Scientist: The target is an archaeal polymerase nucleotidyl transferase domain-containing protein: MRFSTVLLRIVQRKEEIFRNYREYGRRLKEAFREVLGDGGVRVIIFGSVVRGNYSPLSDLDVLVVSRRAGEVRYGETVERVEEKLGERLVGVEFHLVTPEVFEGWYRKFLDVYEEV

The starting binder is a nanobody, numbered sequentially along its chain: QVQLVESGGGSVQAGGSLRLSCAASGYISSILSVGWFRQAPGKEREGVAALFLRSGDTYYADSVKGRFTVSLDNAKNTVYLQMNSLKPEDTALYYCAALPGSTYSFSDPSNPIYWGQGTQVTVSA

The two are predicted to dock like this:
Amino acid sequence: MRFSTVLLRIVQRKEEIFRNYREYGRRLKEAFREVLGDGGVRVIIFGSVVRGNYSPLSDLDVLVVSRRAGEVRYGETVERVEEKLGERLVGVEFHLVTPEVFEGWYRKFLDVYEEV
Amino acid sequence: QVQLVESGGGSVQAGGSLRLSCAASGYISSILSVGWFRQAPGKEREGVAALFLRSGDTYYADSVKGRFTVSLDNAKNTVYLQMNSLKPEDTALYYCAALPGSTYSFSDPSNPIYWGQGTQVTVSA
């Protein structure tokens, strides 16, 4: 009973994030700029949510492009971003990459995305 | 630290099908995405299809949408590229590549994008 209540809240939380991904993108951009100490951070949303064909099992795919991406630990960085936002980002998959990886990998495949 | 081995290339007539395989070994738990690239003689290498392993999301070049499908067999640590309705323009050397996780993408110079050796696909008119 309590576990089913927790699961329902998680699903509702993901749906809120997915429905409001542009607003979350803007907040994430500010948080990552601060946490990474890089005013040049770019945030790009892609994947099924941007394409409009997501399911409850989908994640929000968030590219975070920073020259500092290779200098930090992923888990610690995400934790600090969540602290700055004051909330956990359920169902969000962060792609923390350098500009070189963005240009060499993501730009080669992405056809639909939104830069925040 | 990751080895990729492609197989399944060959010659086929236009309209035919081939399935390419990319078997991964080594420290594969760090892999975020697997992609297929191709390069025809005298042309730049281009992205063909990609699979993001956690989400299962797939991406395709416009030239192959609806004809090619990328998929994963977790039990075999193998990514497939099913190529249907092949055209002579699909003739190329096909490479499998693996993108390691973002946390260590450039923190260690020895952790680059991993490339296979390539497998040839030839489509005759």

Where does it sit?

Colleague: Against the target's helix bearing Trp105, Tyr106 and Phe109, and the neighbouring strands bearing Glu93 and His95. All three CDRs and some framework residues take part. The structures and binding outcomes here are computer predictions, not measurements.

Scientist: The first round is L99R/S107G, both in CDR3. What happens?

Colleague: It ranks far lower than the start, with no reliable pose. The binder's Leu99 rests against target Trp105 and Tyr106, while its Ser107 only grazes target Gly70. A charge may be unwelcome among those rings, though either mutation could be responsible.

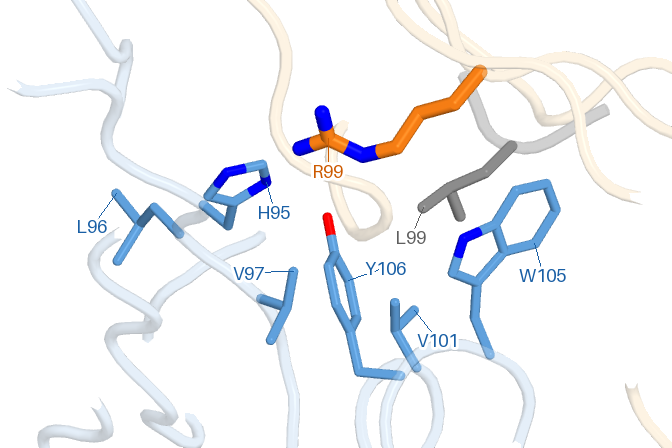
L99R near target Trp105 and Tyr106, with the old side chain gray, the new one orange and target residues blue. Each close-up shows one of several predicted models, with close polar atoms joined by dashes; the discussion ignores those that don't recur across predictions.

Scientist: What about L32V/R54D, in CDR1 and CDR2?

Colleague: Predicted binding is far weaker, and the placement is uncertain. Binder Leu32 leans on target His95, and binder Arg54 forms salt bridges with target Asp59 and Glu93. Aspartate there would plausibly turn attraction into repulsion.

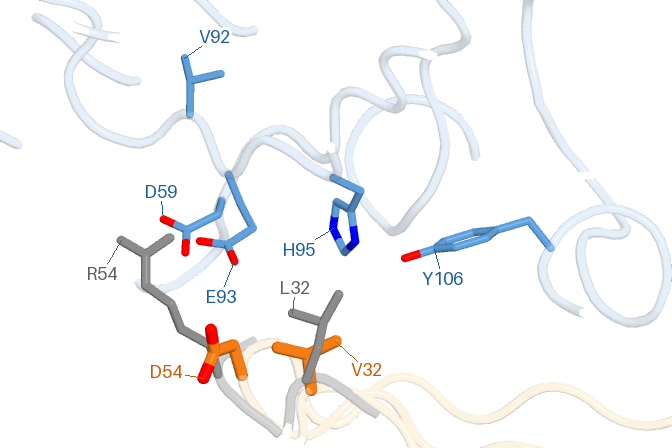
R54D and L32V near target Asp59, Glu93 and His95.

Scientist: And S33M/T103G, in CDR1 and CDR3?

Colleague: This ranks far lower, without a trustworthy pose. Binder Ser33 nestles against target Trp105 and hydrogen-bonds to it, whereas binder Thr103 merely brushes target Tyr74. Methionine lacks serine's hydroxyl and may be too long.

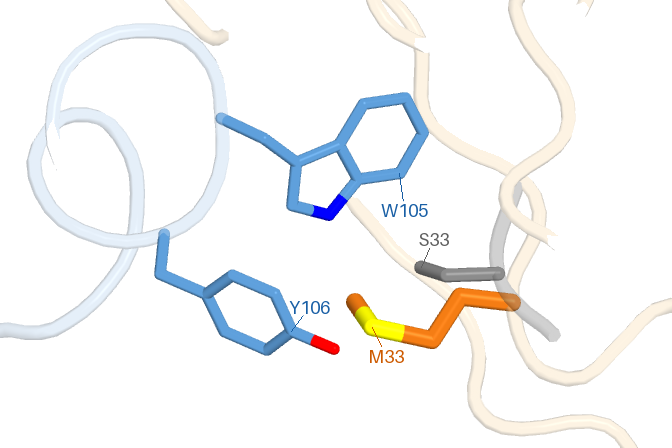
S33M beside target Trp105 and Tyr106.

Scientist: How does L32Y/Y104F fare?

Colleague: It ranks lower, and its pose is unresolved. A bulky ring replaces the leucine against target His95, and binder Tyr104 loses its hydroxyl, the likely source of its hydrogen bond to target Arg73. Either could matter.

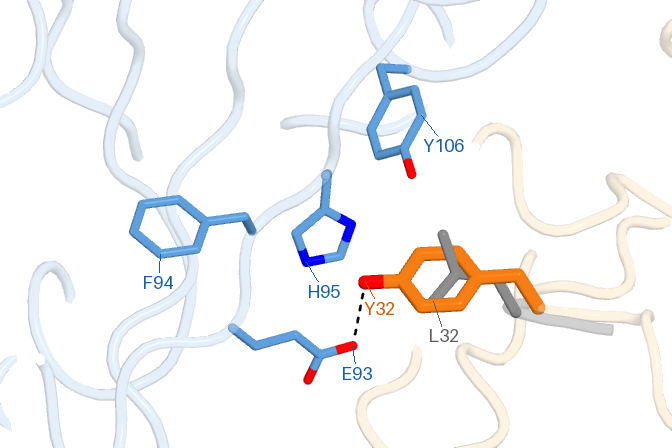
L32Y near target Glu93 and His95.

Scientist: Next is S33I/G35F, both in CDR1.

Colleague: Predicted binding is much weaker, with no dependable pose. Binder Gly35 lies just within reach of target Trp105 and Phe109, so a ring could crowd them. Isoleucine also cannot supply Ser33's side-chain hydrogen bond.

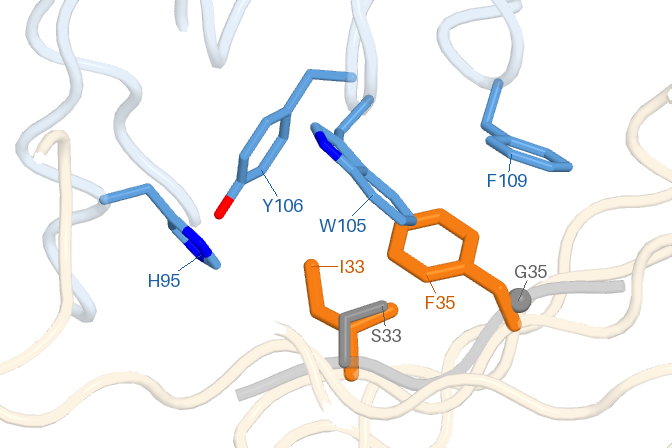
G35F and S33I near target Trp105 and Phe109.

Scientist: What does D57E/F106S do, in CDR2 and CDR3?

Colleague: It ranks higher and becomes the running best. Binder Asp57 sits near a like charge, target Asp61. Glutamate does too, but with its extra carbon it also meets target Gly47 and hydrogen-bonds to the backbone of target Ser48. Binder Ser106 skims target Ala69, Gly70, Val72 and Arg73, where phenylalanine skims only Gly70. Binder Tyr59 loses its hydrogen bond to Gly47's backbone. The longer reach may help, but the mutations share the credit.

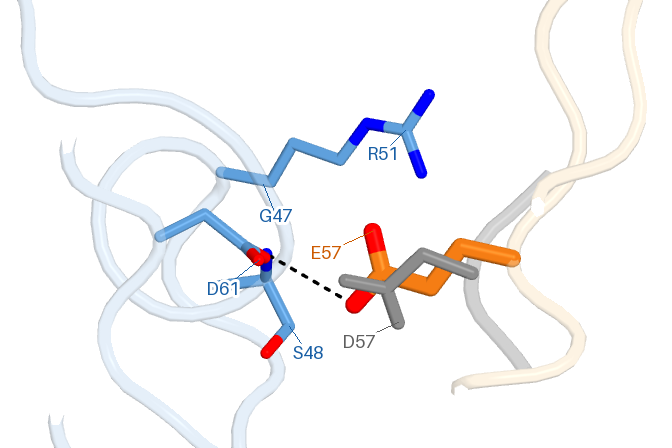
D57E among target Gly47, Ser48, Arg51 and Asp61.

Scientist: From that design, G35Y/E57D?

Colleague: It ranks far below the running best and finds no convincing pose. Shortening binder Glu57 may forfeit the contact with target Ser48. Still, the start holds a pose with aspartate, so I suspect the tyrosine crowds target Trp105 and Phe109.

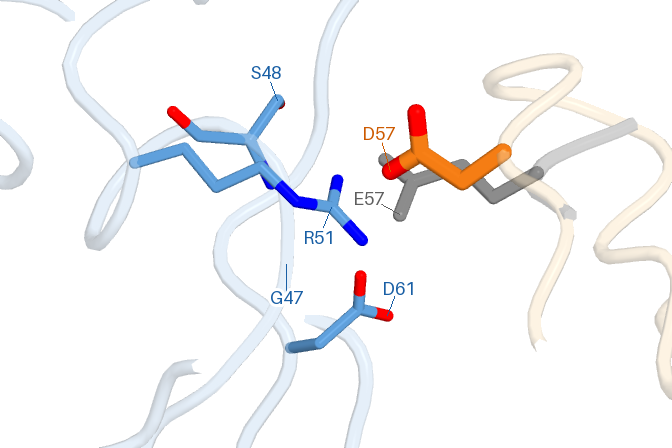
E57D near target Gly47, Ser48 and Asp61.

Scientist: And A97L/S106D, in CDR3?

Colleague: Predicted binding is far weaker, with the pose in doubt. Binder Ala97 already touches target Trp105, so leucine may not fit. Aspartate also brings a charge where binder Ser106 lightly meets the stretch around target Gly70.

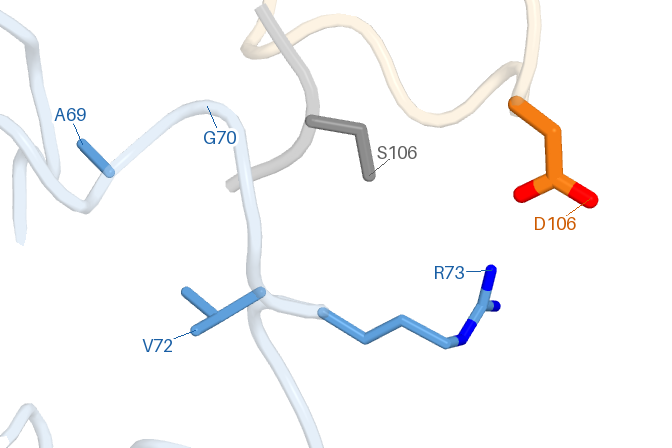
S106D, laid onto the earlier design's pose, near target Gly70, Val72 and Arg73.

Scientist: What comes of S33K/L99M?

Colleague: The variant ranks much lower and cannot be placed reliably. Both original binder residues contact target Trp105. Lysine puts a long, charged chain in serine's place, while methionine keeps leucine's oily character but changes its shape. Their effects cannot be separated.

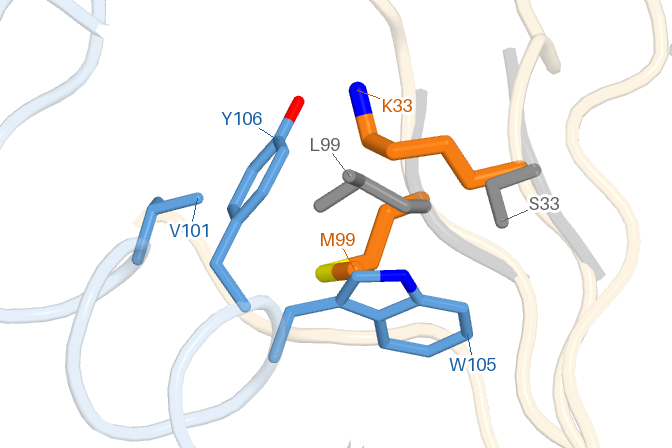
L99M and S33K, laid onto the earlier design's pose, near target Val101, Trp105 and Tyr106.

Scientist: How about A97V/S105T, in CDR3?

Colleague: It ranks far lower, again without a credible pose. Both mutations add a branch near the backbone, one against target Trp105, the other where binder Ser105 hydrogen-bonds to the backbone of target Val72. At least one spot seems short of room.

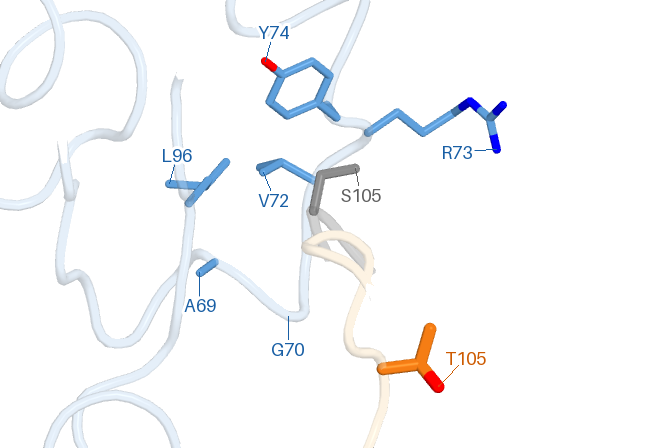
S105T, laid onto the earlier design's pose, near target Val72 and Arg73.

Scientist: And L99Y/S105G, in the same loop?

Colleague: Predicted binding is weaker. Binder Tyr99 keeps leucine's contacts with target Trp105 and Tyr106 and adds Val101, which binder Pro112 releases. Glycine drops the hydrogen bond to target Val72. Elsewhere, binder Glu57 gains a salt bridge with target Arg51, and binder Ser102 a hydrogen bond to target Leu96's backbone. The losses may outweigh these gains, but the contacts don't settle it.

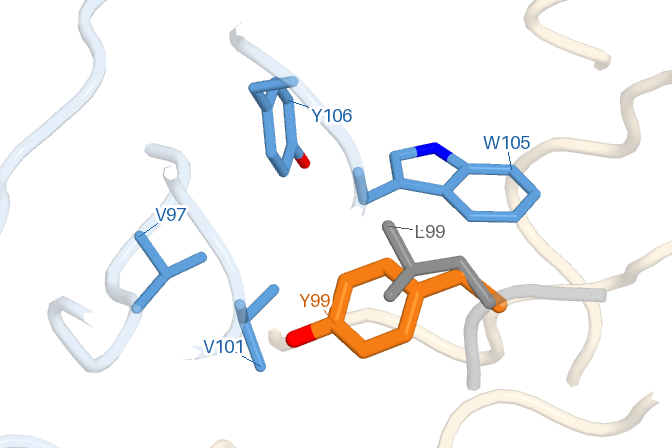
L99Y beside target Val101, Trp105 and Tyr106.

Scientist: What about G35A/T103G?

Colleague: This ranks higher, making it the running best. Binder Ala35 presses on target Trp105 and Phe109, which glycine only grazes. Binder Gly103 brushes target Val72, where threonine has no lasting contact. Elsewhere in CDR3, Leu99 reaches target Val101, Ser110 makes a backbone hydrogen bond to target Thr98, and Asn111 meets target Glu100. This round alone cannot say which mutation helps.

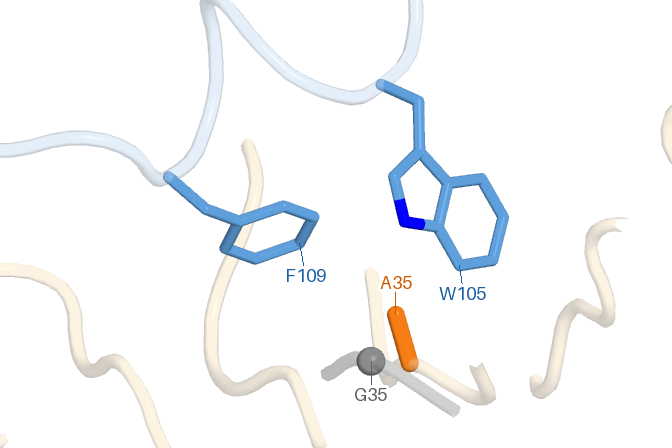
G35A next to target Trp105 and Phe109.

Scientist: Then E57N/N111K, in CDR2 and CDR3?

Colleague: It ranks lower. Binder Asn57 hydrogen-bonds to target Asp61, removing the like-charge pairing, but gives up glutamate's contacts with target Gly47 and Ser48 and its salt bridge with target Arg51. Binder Lys111 loses asparagine's contact with target Glu100, despite their opposite charges. The binder's Arg54 also parts from target Asp59, and its Ser110 from target Thr98. Easing one repulsion apparently doesn't repay all that.

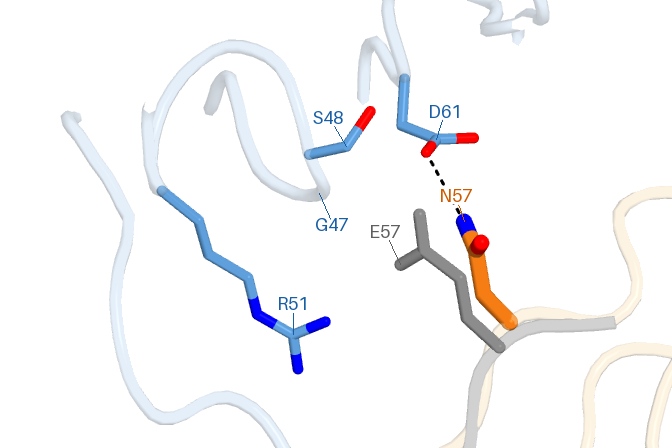
E57N near target Ser48, Arg51 and Asp61.

Scientist: What does A35G do on its own?

Colleague: Predicted binding is stronger, and this becomes the running best. The binder's contact with target Trp105 and Phe109 lightens again, its Thr58 gains a backbone hydrogen bond to target Arg51, and its Asn111 leaves target Glu100. Even a methyl seems too much here. This also isolates T103G as the source of the earlier gain, perhaps because glycine lets CDR3 bend more freely.

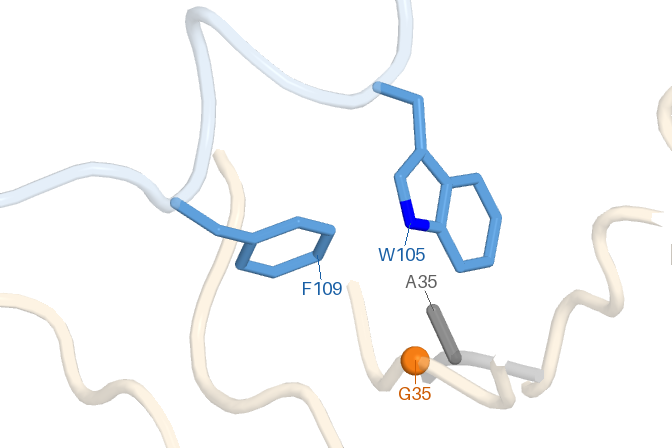
A35G next to target Trp105 and Phe109.

Scientist: And S33Y/Y59E, in CDR1 and CDR2?

Colleague: It ranks far lower, with no settled pose. Binder Tyr59 lies against target Arg51, Phe109 and Leu110, a largely nonpolar surface that glutamate would probably cover poorly. Tyrosine in place of binder Ser33 may also crowd target Trp105.

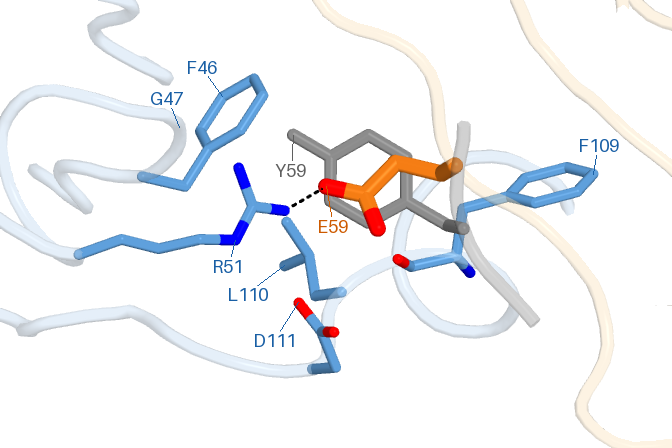
Y59E near target Arg51, Phe109, Leu110 and Asp111.

Scientist: How does L32S/S107E do, in CDR1 and CDR3?

Colleague: It ranks higher and takes over as the running best. Binder Ser32 gives up leucine's contact with target His95, and neither serine nor glutamate at binder position 107 touches the target consistently. Meanwhile, binder Phe52 gains contact with target Phe46, and binder Ser110 with target Glu100. Any benefit seems indirect, and neither mutation can be singled out.

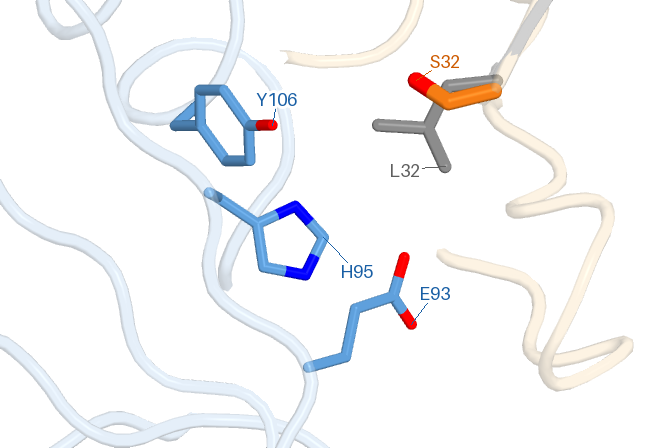
L32S near target Glu93, His95 and Tyr106.

Scientist: Which design is best overall?

Colleague: That one, carrying L32S/D57E/T103G/F106S/S107E. It ranks far above the start, and its interface is predicted with confidence: QVQLVESGGGSVQAGGSLRLSCAASGYISSISSVGWFRQAPGKEREGVAALFLRSGETYYADSVKGRFTVSLDNAKNTVYLQMNSLKPEDTALYYCAALPGSGYSSEDPSNPIYWGQGTQVTVSA

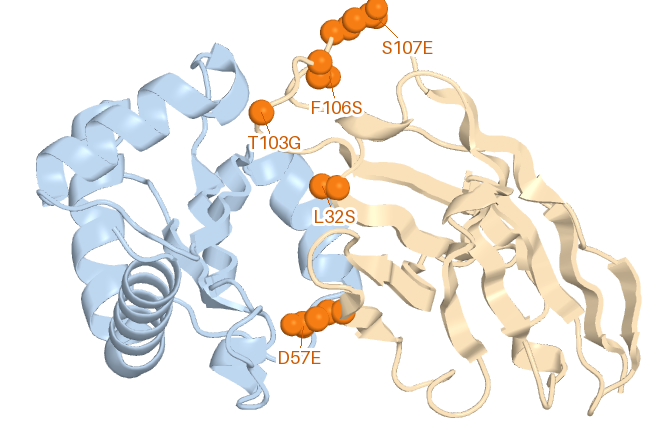
The final complex, with the target pale blue, the binder pale orange and side chains that differ from the start as orange spheres.

Scientist: So what does this target want from a binder?

Colleague: The predictions favor a close fit around target Trp105, Tyr106 and Phe109. The binder supplies aromatic Phe37, Phe52 and Tyr59, aliphatic Leu99 and Ile113, and small Ser33, Gly35, Ala50 and Ala97, with Ser33 adding a hydrogen bond.

Around that core, they favor complementary charges: binder Arg54 against target Asp59 and Glu93, binder Lys65 against target Asp111, and binder Glu57 reaching target Arg51 and Ser48. In CDR3, they favor glycine at 103 and retain Ser102, which hydrogen-bonds to target Leu96's backbone.

They argue against enlarging binder positions 33, 35 or 97, replacing Leu99, shortening Glu57, or putting acids at 54 or 59. Most of those warnings come from paired mutations, so they remain inferences. Only the preferences for glycine over alanine at 35 and over threonine at 103 are isolated.